# Tuning a minibinder against Pseudonocardia GPP34

The target is Golgi phosphoprotein 3 (GPP34) from Pseudonocardia: MERGRMAPGFFLIVHDTASGKVRVAPELLRLGLVGTQVADLVIGGRLTLADDRIVVTRNDAVGLDEPARYVLDCVAHEPEGYTVRAWAGVLGEILHDMVARRLTTDGILRRDSARGRLGRRRDRHPAVDPERARQPGTELAAMVLDPHTFTLPGAFTAAVLDTLGADDVLEPDVDRARLASIATQATGYLPGSLASLRSGLGETVAAAP

The starting binder has 73 residues: MEKKLEEFLKFLKMLLRAKMRAFRYMLKEFLEDADESDDNEEVLEEFIEDLMDAAERFARQFMRLYREYQEEE

Structure prediction before any mutation:
Amino acid sequence: MERGRMAPGFFLIVHDTASGKVRVAPELLRLGLVGTQVADLVIGGRLTLADDRIVVTRNDAVGLDEPARYVLDCVAHEPEGYTVRAWAGVLGEILHDMVARRLTTDGILRRDSARGRLGRRRDRHPAVDPERARQPGTELAAMVLDPHTFTLPGAFTAAVLDTLGADDVLEPDVDRARLASIATQATGYLPGSLASLRSGLGETVAAAP
Amino acid sequence: MEKKLEEFLKFLKMLLRAKMRAFRYMLKEFLEDADESDDNEEVLEEFIEDLMDAAERFARQFMRLYREYQEEE
């Protein structure tokens, strides 16, 4: 299913299923969610990258889930076009909440809320359905271990994990050196717009502290 | 206005437009949930809590943007 599969999948890959704790820095989680959600829309023919700016090619929300529809809506109302870095700064926290909510509505996760230090609300999303929650990570690890099972969404997700330095989220199934090797090969398979998107993610990581 | 101020305001406006659009999605879902729920008070309380949390996050995001603007000036 193409409707937001990559962003929910990325979310699940970088969270510990039992505890609901995130396994990457929050900034990297948000950047990866923006990258994978935009990638879904590029693969679906609704967005592209022109001169490193994200622009609309087809403003058609039919069949899109809420996070995908939201991102398309935002980009469509900014006809000037903005870079991956700009959109990550604007959309990251919003998209995180929308994707987490989608996964909760789907019955994969639940929302646990607690108040931490200073009374601030802290949410976690432990799995209600651990097998469904693990499925995206299992599928990606299988692709990395057996590359003839390569899919374009899987290849892009592997490239994102490498770009973010989050190689170890697939351990012990996949060692770091193998993921890096497959991510390099996967970059060679990316169509031009997805390659530009991955490069924009890399520039955003490099510019961040 | 200097170029730096203009860029700050441009990005802040982009952020505000995105936040308002997100609010419209939240509101639509709340209205649908309220229509379908036997306990409208619980649905409303959850929506208000989510809205207050979003406002707090926006305030922190604004502070980061303003500090970055001051450092570049």

The target's site combines helical nonpolar and aromatic residues (Y70, W87, V90, I94, M98), acids (E78, E93, D97) and arginines (R101, R111, R121). Two binder helices face it. All structures and binding effects here are model predictions, and experiments might show otherwise.

Each mutant is compared with the parent sequence, the best design so far. Substitutions are always in the binder.

## F11→M and D50→S

What happens when a ring and an acid are replaced together? Affinity is expected to fall sharply. In the first helix, F11 rests against the target's A86, G89 and V90, whereas methionine reaches only A86. In the second, serine loses D50's salt bridge to target R111. Either loss could matter, and the parent sequence stays.

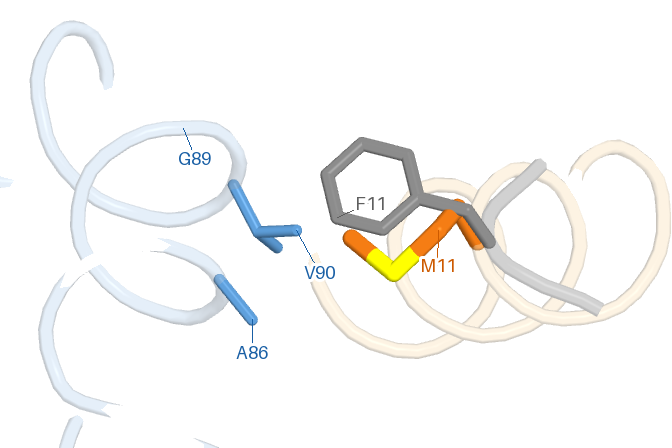
F11→M beside target A86, G89 and V90, with the old side chain gray, the new one orange and target residues blue. Here and below, any dashes link polar atoms that lie close in one sampled model; the description keeps to bonds found in a majority of the models.

## R21→Y and Y25→F

How do these substitutions midway along the first helix fare? They are expected to reduce affinity, so neither is kept. Tyrosine at 21 retains target Y70 but gives up arginine's salt bridge to D73 and its packing against C74 and H77. The binder shifts, and F25 leaves target Y70 for I94, D97 and R101. New salt bridges elsewhere apparently do not compensate.

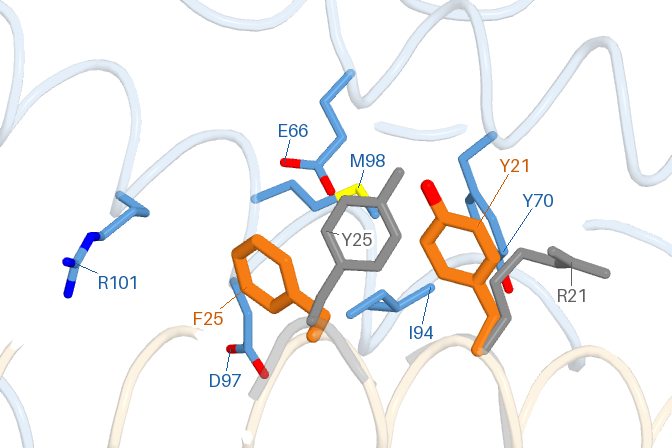
R21→Y and Y25→F near target Y70, I94 and M98, with the old binder laid onto the new pose.

## F11→L

What does leucine do in place of phenylalanine? The expected result is lower affinity, and F11 stays. Leucine touches target Y82 instead of A86, G89 and V90. As with methionine, the likely problem is that it covers this shallow patch less well than a flat ring.

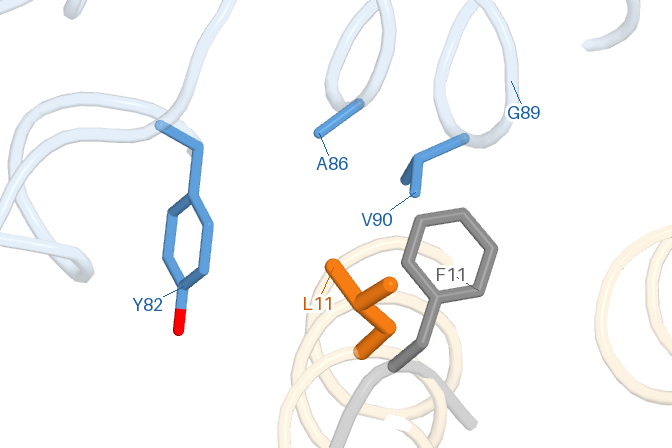
F11→L among target Y82, A86, G89 and V90.

## K19→H

And histidine for a lysine in the first helix? This is expected to enhance affinity, and the mutant becomes the parent sequence. Lysine only grazes target E93 and I94, while the compact ring settles against I94. Binder R60 also gains a salt bridge to target E93, so the benefit may be partly indirect.

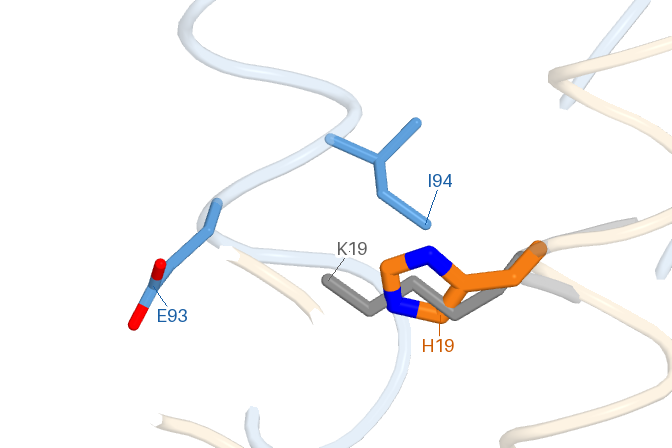
K19→H beside target E93 and I94.

## Y25→V

What follows from shrinking this tyrosine? Expected affinity is essentially unchanged, and the parent sequence stands. Valine keeps target E66 and M98 but loses R69 and Y70, suggesting that the ring is dispensable in this pose.

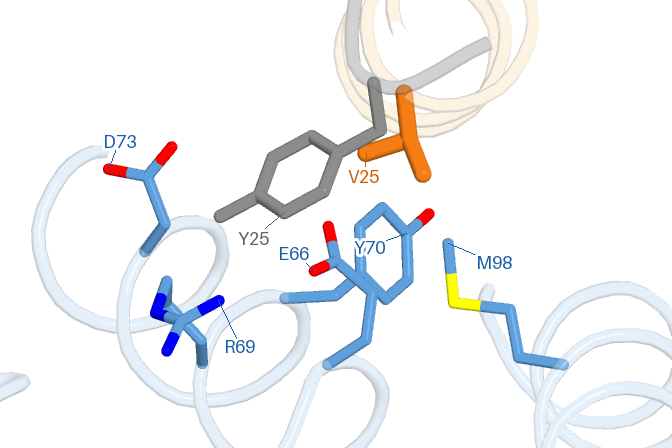
Y25→V near target E66, R69, Y70 and M98.

## A18→S and Q61→E

How does adding a hydroxyl and an acid play out? A large drop in affinity is expected, and the pair is discarded. Position 18 trades a backbone hydrogen bond with target Y70 for contact with V90. In the second helix, Q61 hydrogen-bonds to the target backbone at G89 and V90. Glutamate, which lacks the amide donor, merely touches G89. The binder shifts, and its M14 and L15 leave V90.

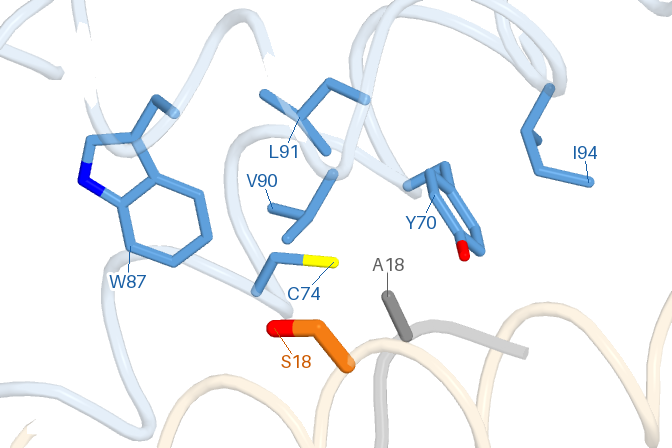
A18→S near target Y70, W87 and V90.

## R64→E

What does reversing a charge on the second helix do? Little change in affinity is expected, so R64 remains. Arginine pairs with target E93 but lies near the like-charged target R30. Glutamate escapes R30 only to face E93, so the effects may partly offset each other.

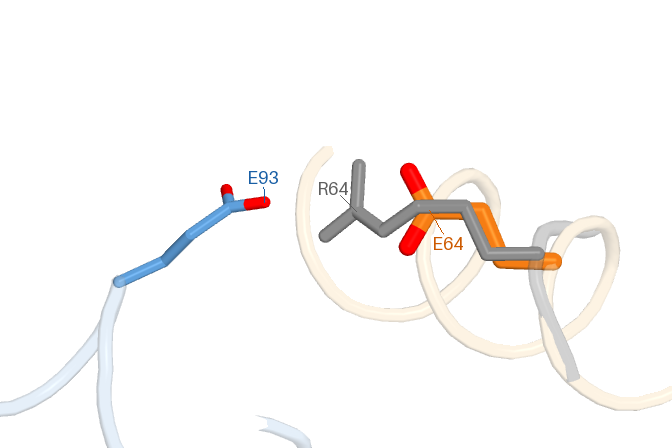
R64→E beside target E93.

## A18→L and Y25→H

What about leucine at 18 with histidine at 25? Affinity is expected to suffer greatly, and the parent sequence is retained. The parent's A18 and Y25 both meet target Y70, but the mutant cannot be placed reliably, so there are no new contacts to explain the result.

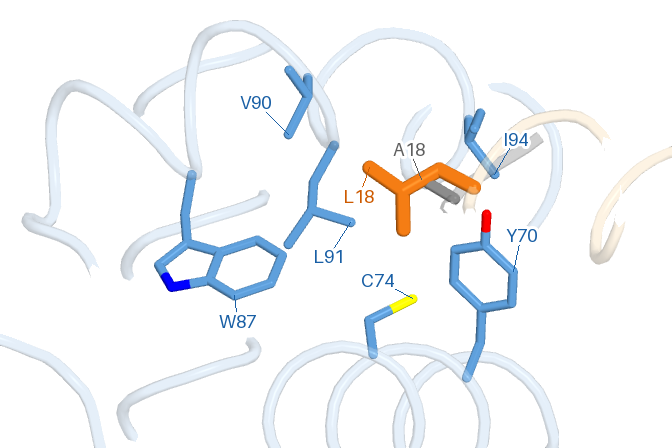
A18→L near target Y70, C74, W87 and V90.

## A18→H and Q61→L

How do a ring at 18 and a nonpolar residue at 61 compare? They are expected to reduce affinity greatly and are dropped. Histidine reaches target C74, W87 and V90 and hydrogen-bonds to E78, but the binder moves and its H19 leaves target I94. Leucine cannot make Q61's hydrogen bonds and hardly meets target G89. Crowding and lost hydrogen bonds are both plausible causes.

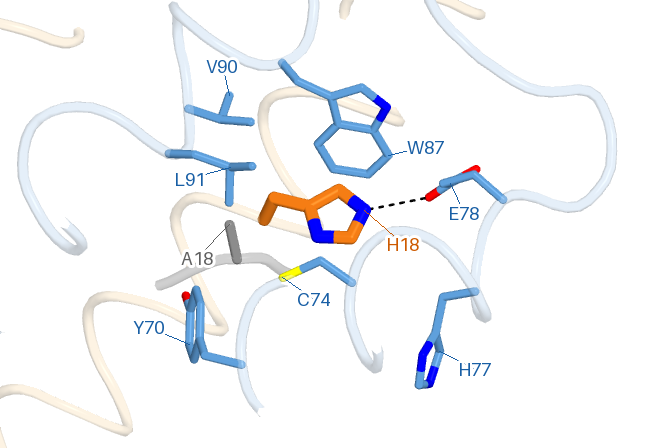
A18→H among target C74, E78, W87 and V90.

## M14→Y

What does tyrosine bring to position 14? The expectation is much weaker affinity, so M14 stays. Methionine lies against target Y82, W87 and V90. Tyrosine leaves Y82, reaches C74 and hydrogen-bonds to E78, while the pose shifts and binder R17 loses its salt bridge to E78. The hydroxyl may draw the ring into a position that costs its neighbors their contacts.

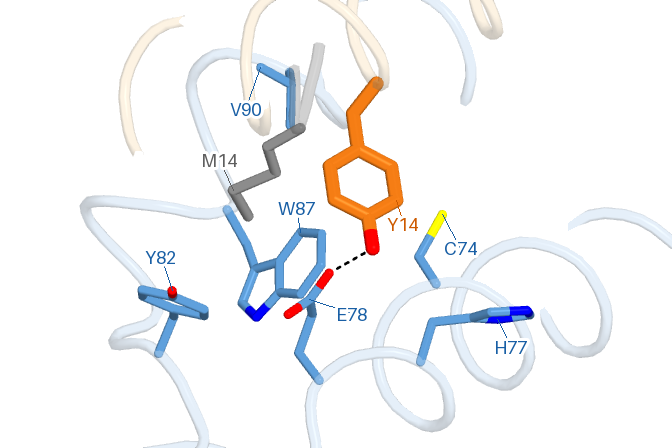
M14→Y among target C74, E78, Y82 and W87.

## A18→L and E29→R

What if leucine at 18 comes with a charge reversal at 29? A steep loss of affinity is expected, and the pair is set aside. Leucine presses against target C74, W87 and V90, while binder F11 loses target A86. Arginine replaces E29's salt bridge to target R101 with a like-charge contact. Every mutant with a bulky residue at 18 has fared poorly, which suggests limited room, though each carries another substitution.

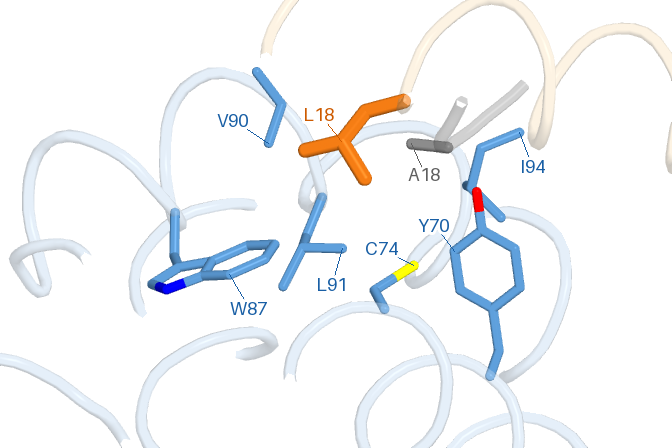
A18→L near target C74, W87 and V90.

## K10→H

What does histidine do early in the first helix? Expected affinity stays about level, and K10 is kept. Both residues lie against target Y82, and histidine's added hydrogen bond to it brings no evident gain.

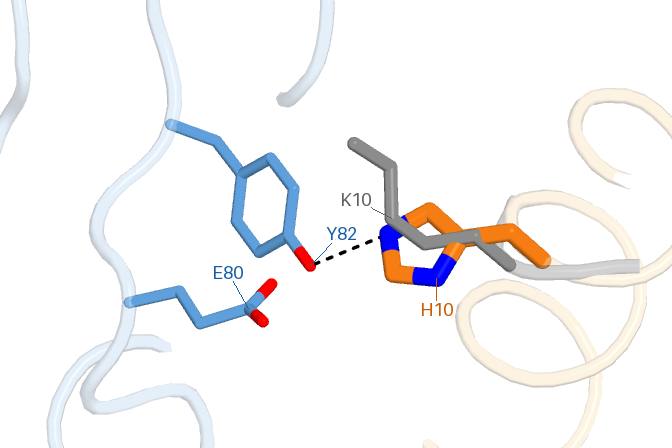
K10→H near target E80 and Y82.

## K10→M

And methionine in the same place? It too is expected to leave affinity much as it was, so the parent sequence holds. Methionine touches target Y82 just as lysine does, suggesting that the positive charge matters little here.

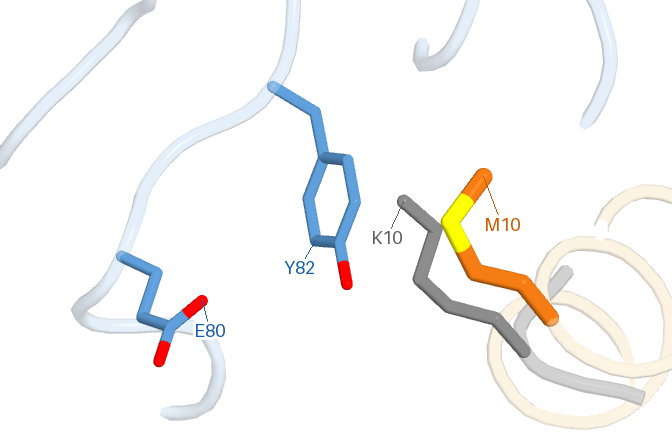
K10→M near target E80 and Y82.

## M14→F and E29→R

How does phenylalanine at 14 combine with arginine at 29? Together they are expected to enhance affinity, and both join H19 in the new parent sequence. Phenylalanine keeps target Y82 and W87, leaves V90 and adds E78 and A86. Lacking tyrosine's hydroxyl, it may suit this aromatic patch better. R29 forms a salt bridge with target D97, though it remains near R101. The pose shifts, bringing binder A18 onto target V90 and taking H19 off I94. Neither substitution is tested alone, so the credit belongs to the pair.

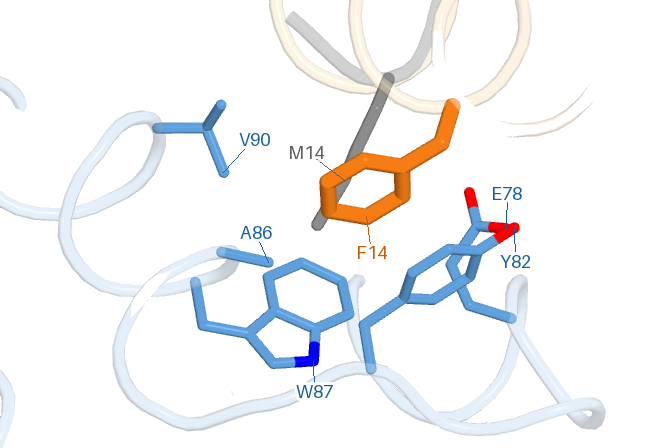
M14→F among target E78, Y82, A86 and W87.

## A18→S

What does serine at 18 do by itself? No appreciable change in affinity is expected, and alanine stays. Both small side chains touch target V90. This points toward Q61→E as the cause of the earlier loss with serine, although the parent sequence and pose have since changed.

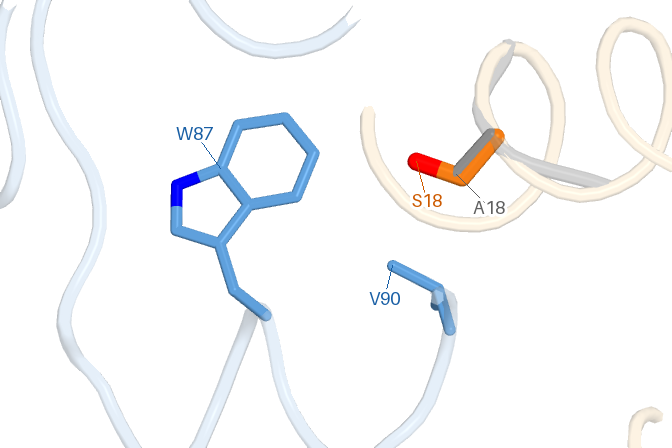
A18→S beside target W87 and V90.

## What the target wants

The best design carries K19→H, M14→F and E29→R, and its predicted affinity is far above that of the start: MEKKLEEFLKFLKFLLRAHMRAFRYMLKRFLEDADESDDNEEVLEEFIEDLMDAAERFARQFMRLYREYQEEE

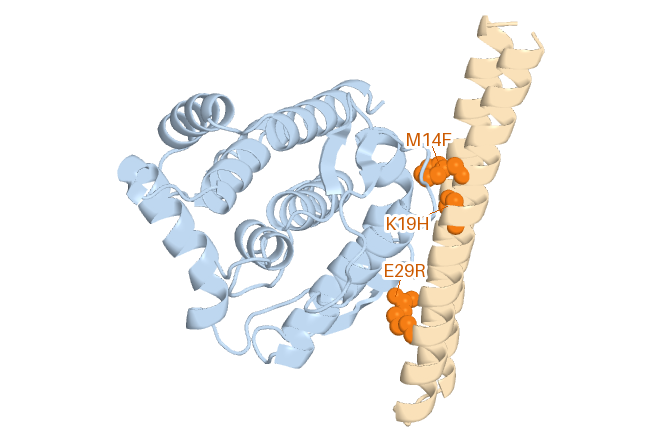
The final complex, with the target pale blue, the binder pale orange and side chains that differ from the start as orange spheres.

The predictions favor phenylalanines at binder positions 11 and 14, covering the target's Y82, A86 and W87, and a small residue at 18 against V90. Binder A22, Y25 and M26 extend this packing to target I94. Histidine is preferred to lysine at 19, although its contact with I94 does not survive in the final pose.

Polar contacts surround this core. Binder R17 and R21 pair with target E78, R29 (favored alongside F14) with D97, and R57 with E93. The second helix's acids, E46, E49, D50 and D53, meet the target's R111, R115, R120 and R121, while Q61 offers an amide to the backbone of target G89.

Positions 10 and 64 appear tolerant, as does 25 toward valine in the earlier pose. The predictions argue against leucine at 11 and tyrosine at 14. With less certainty, because these substitutions come in pairs, they also discourage bulk at 18 and the loss of R21, D50 or Q61.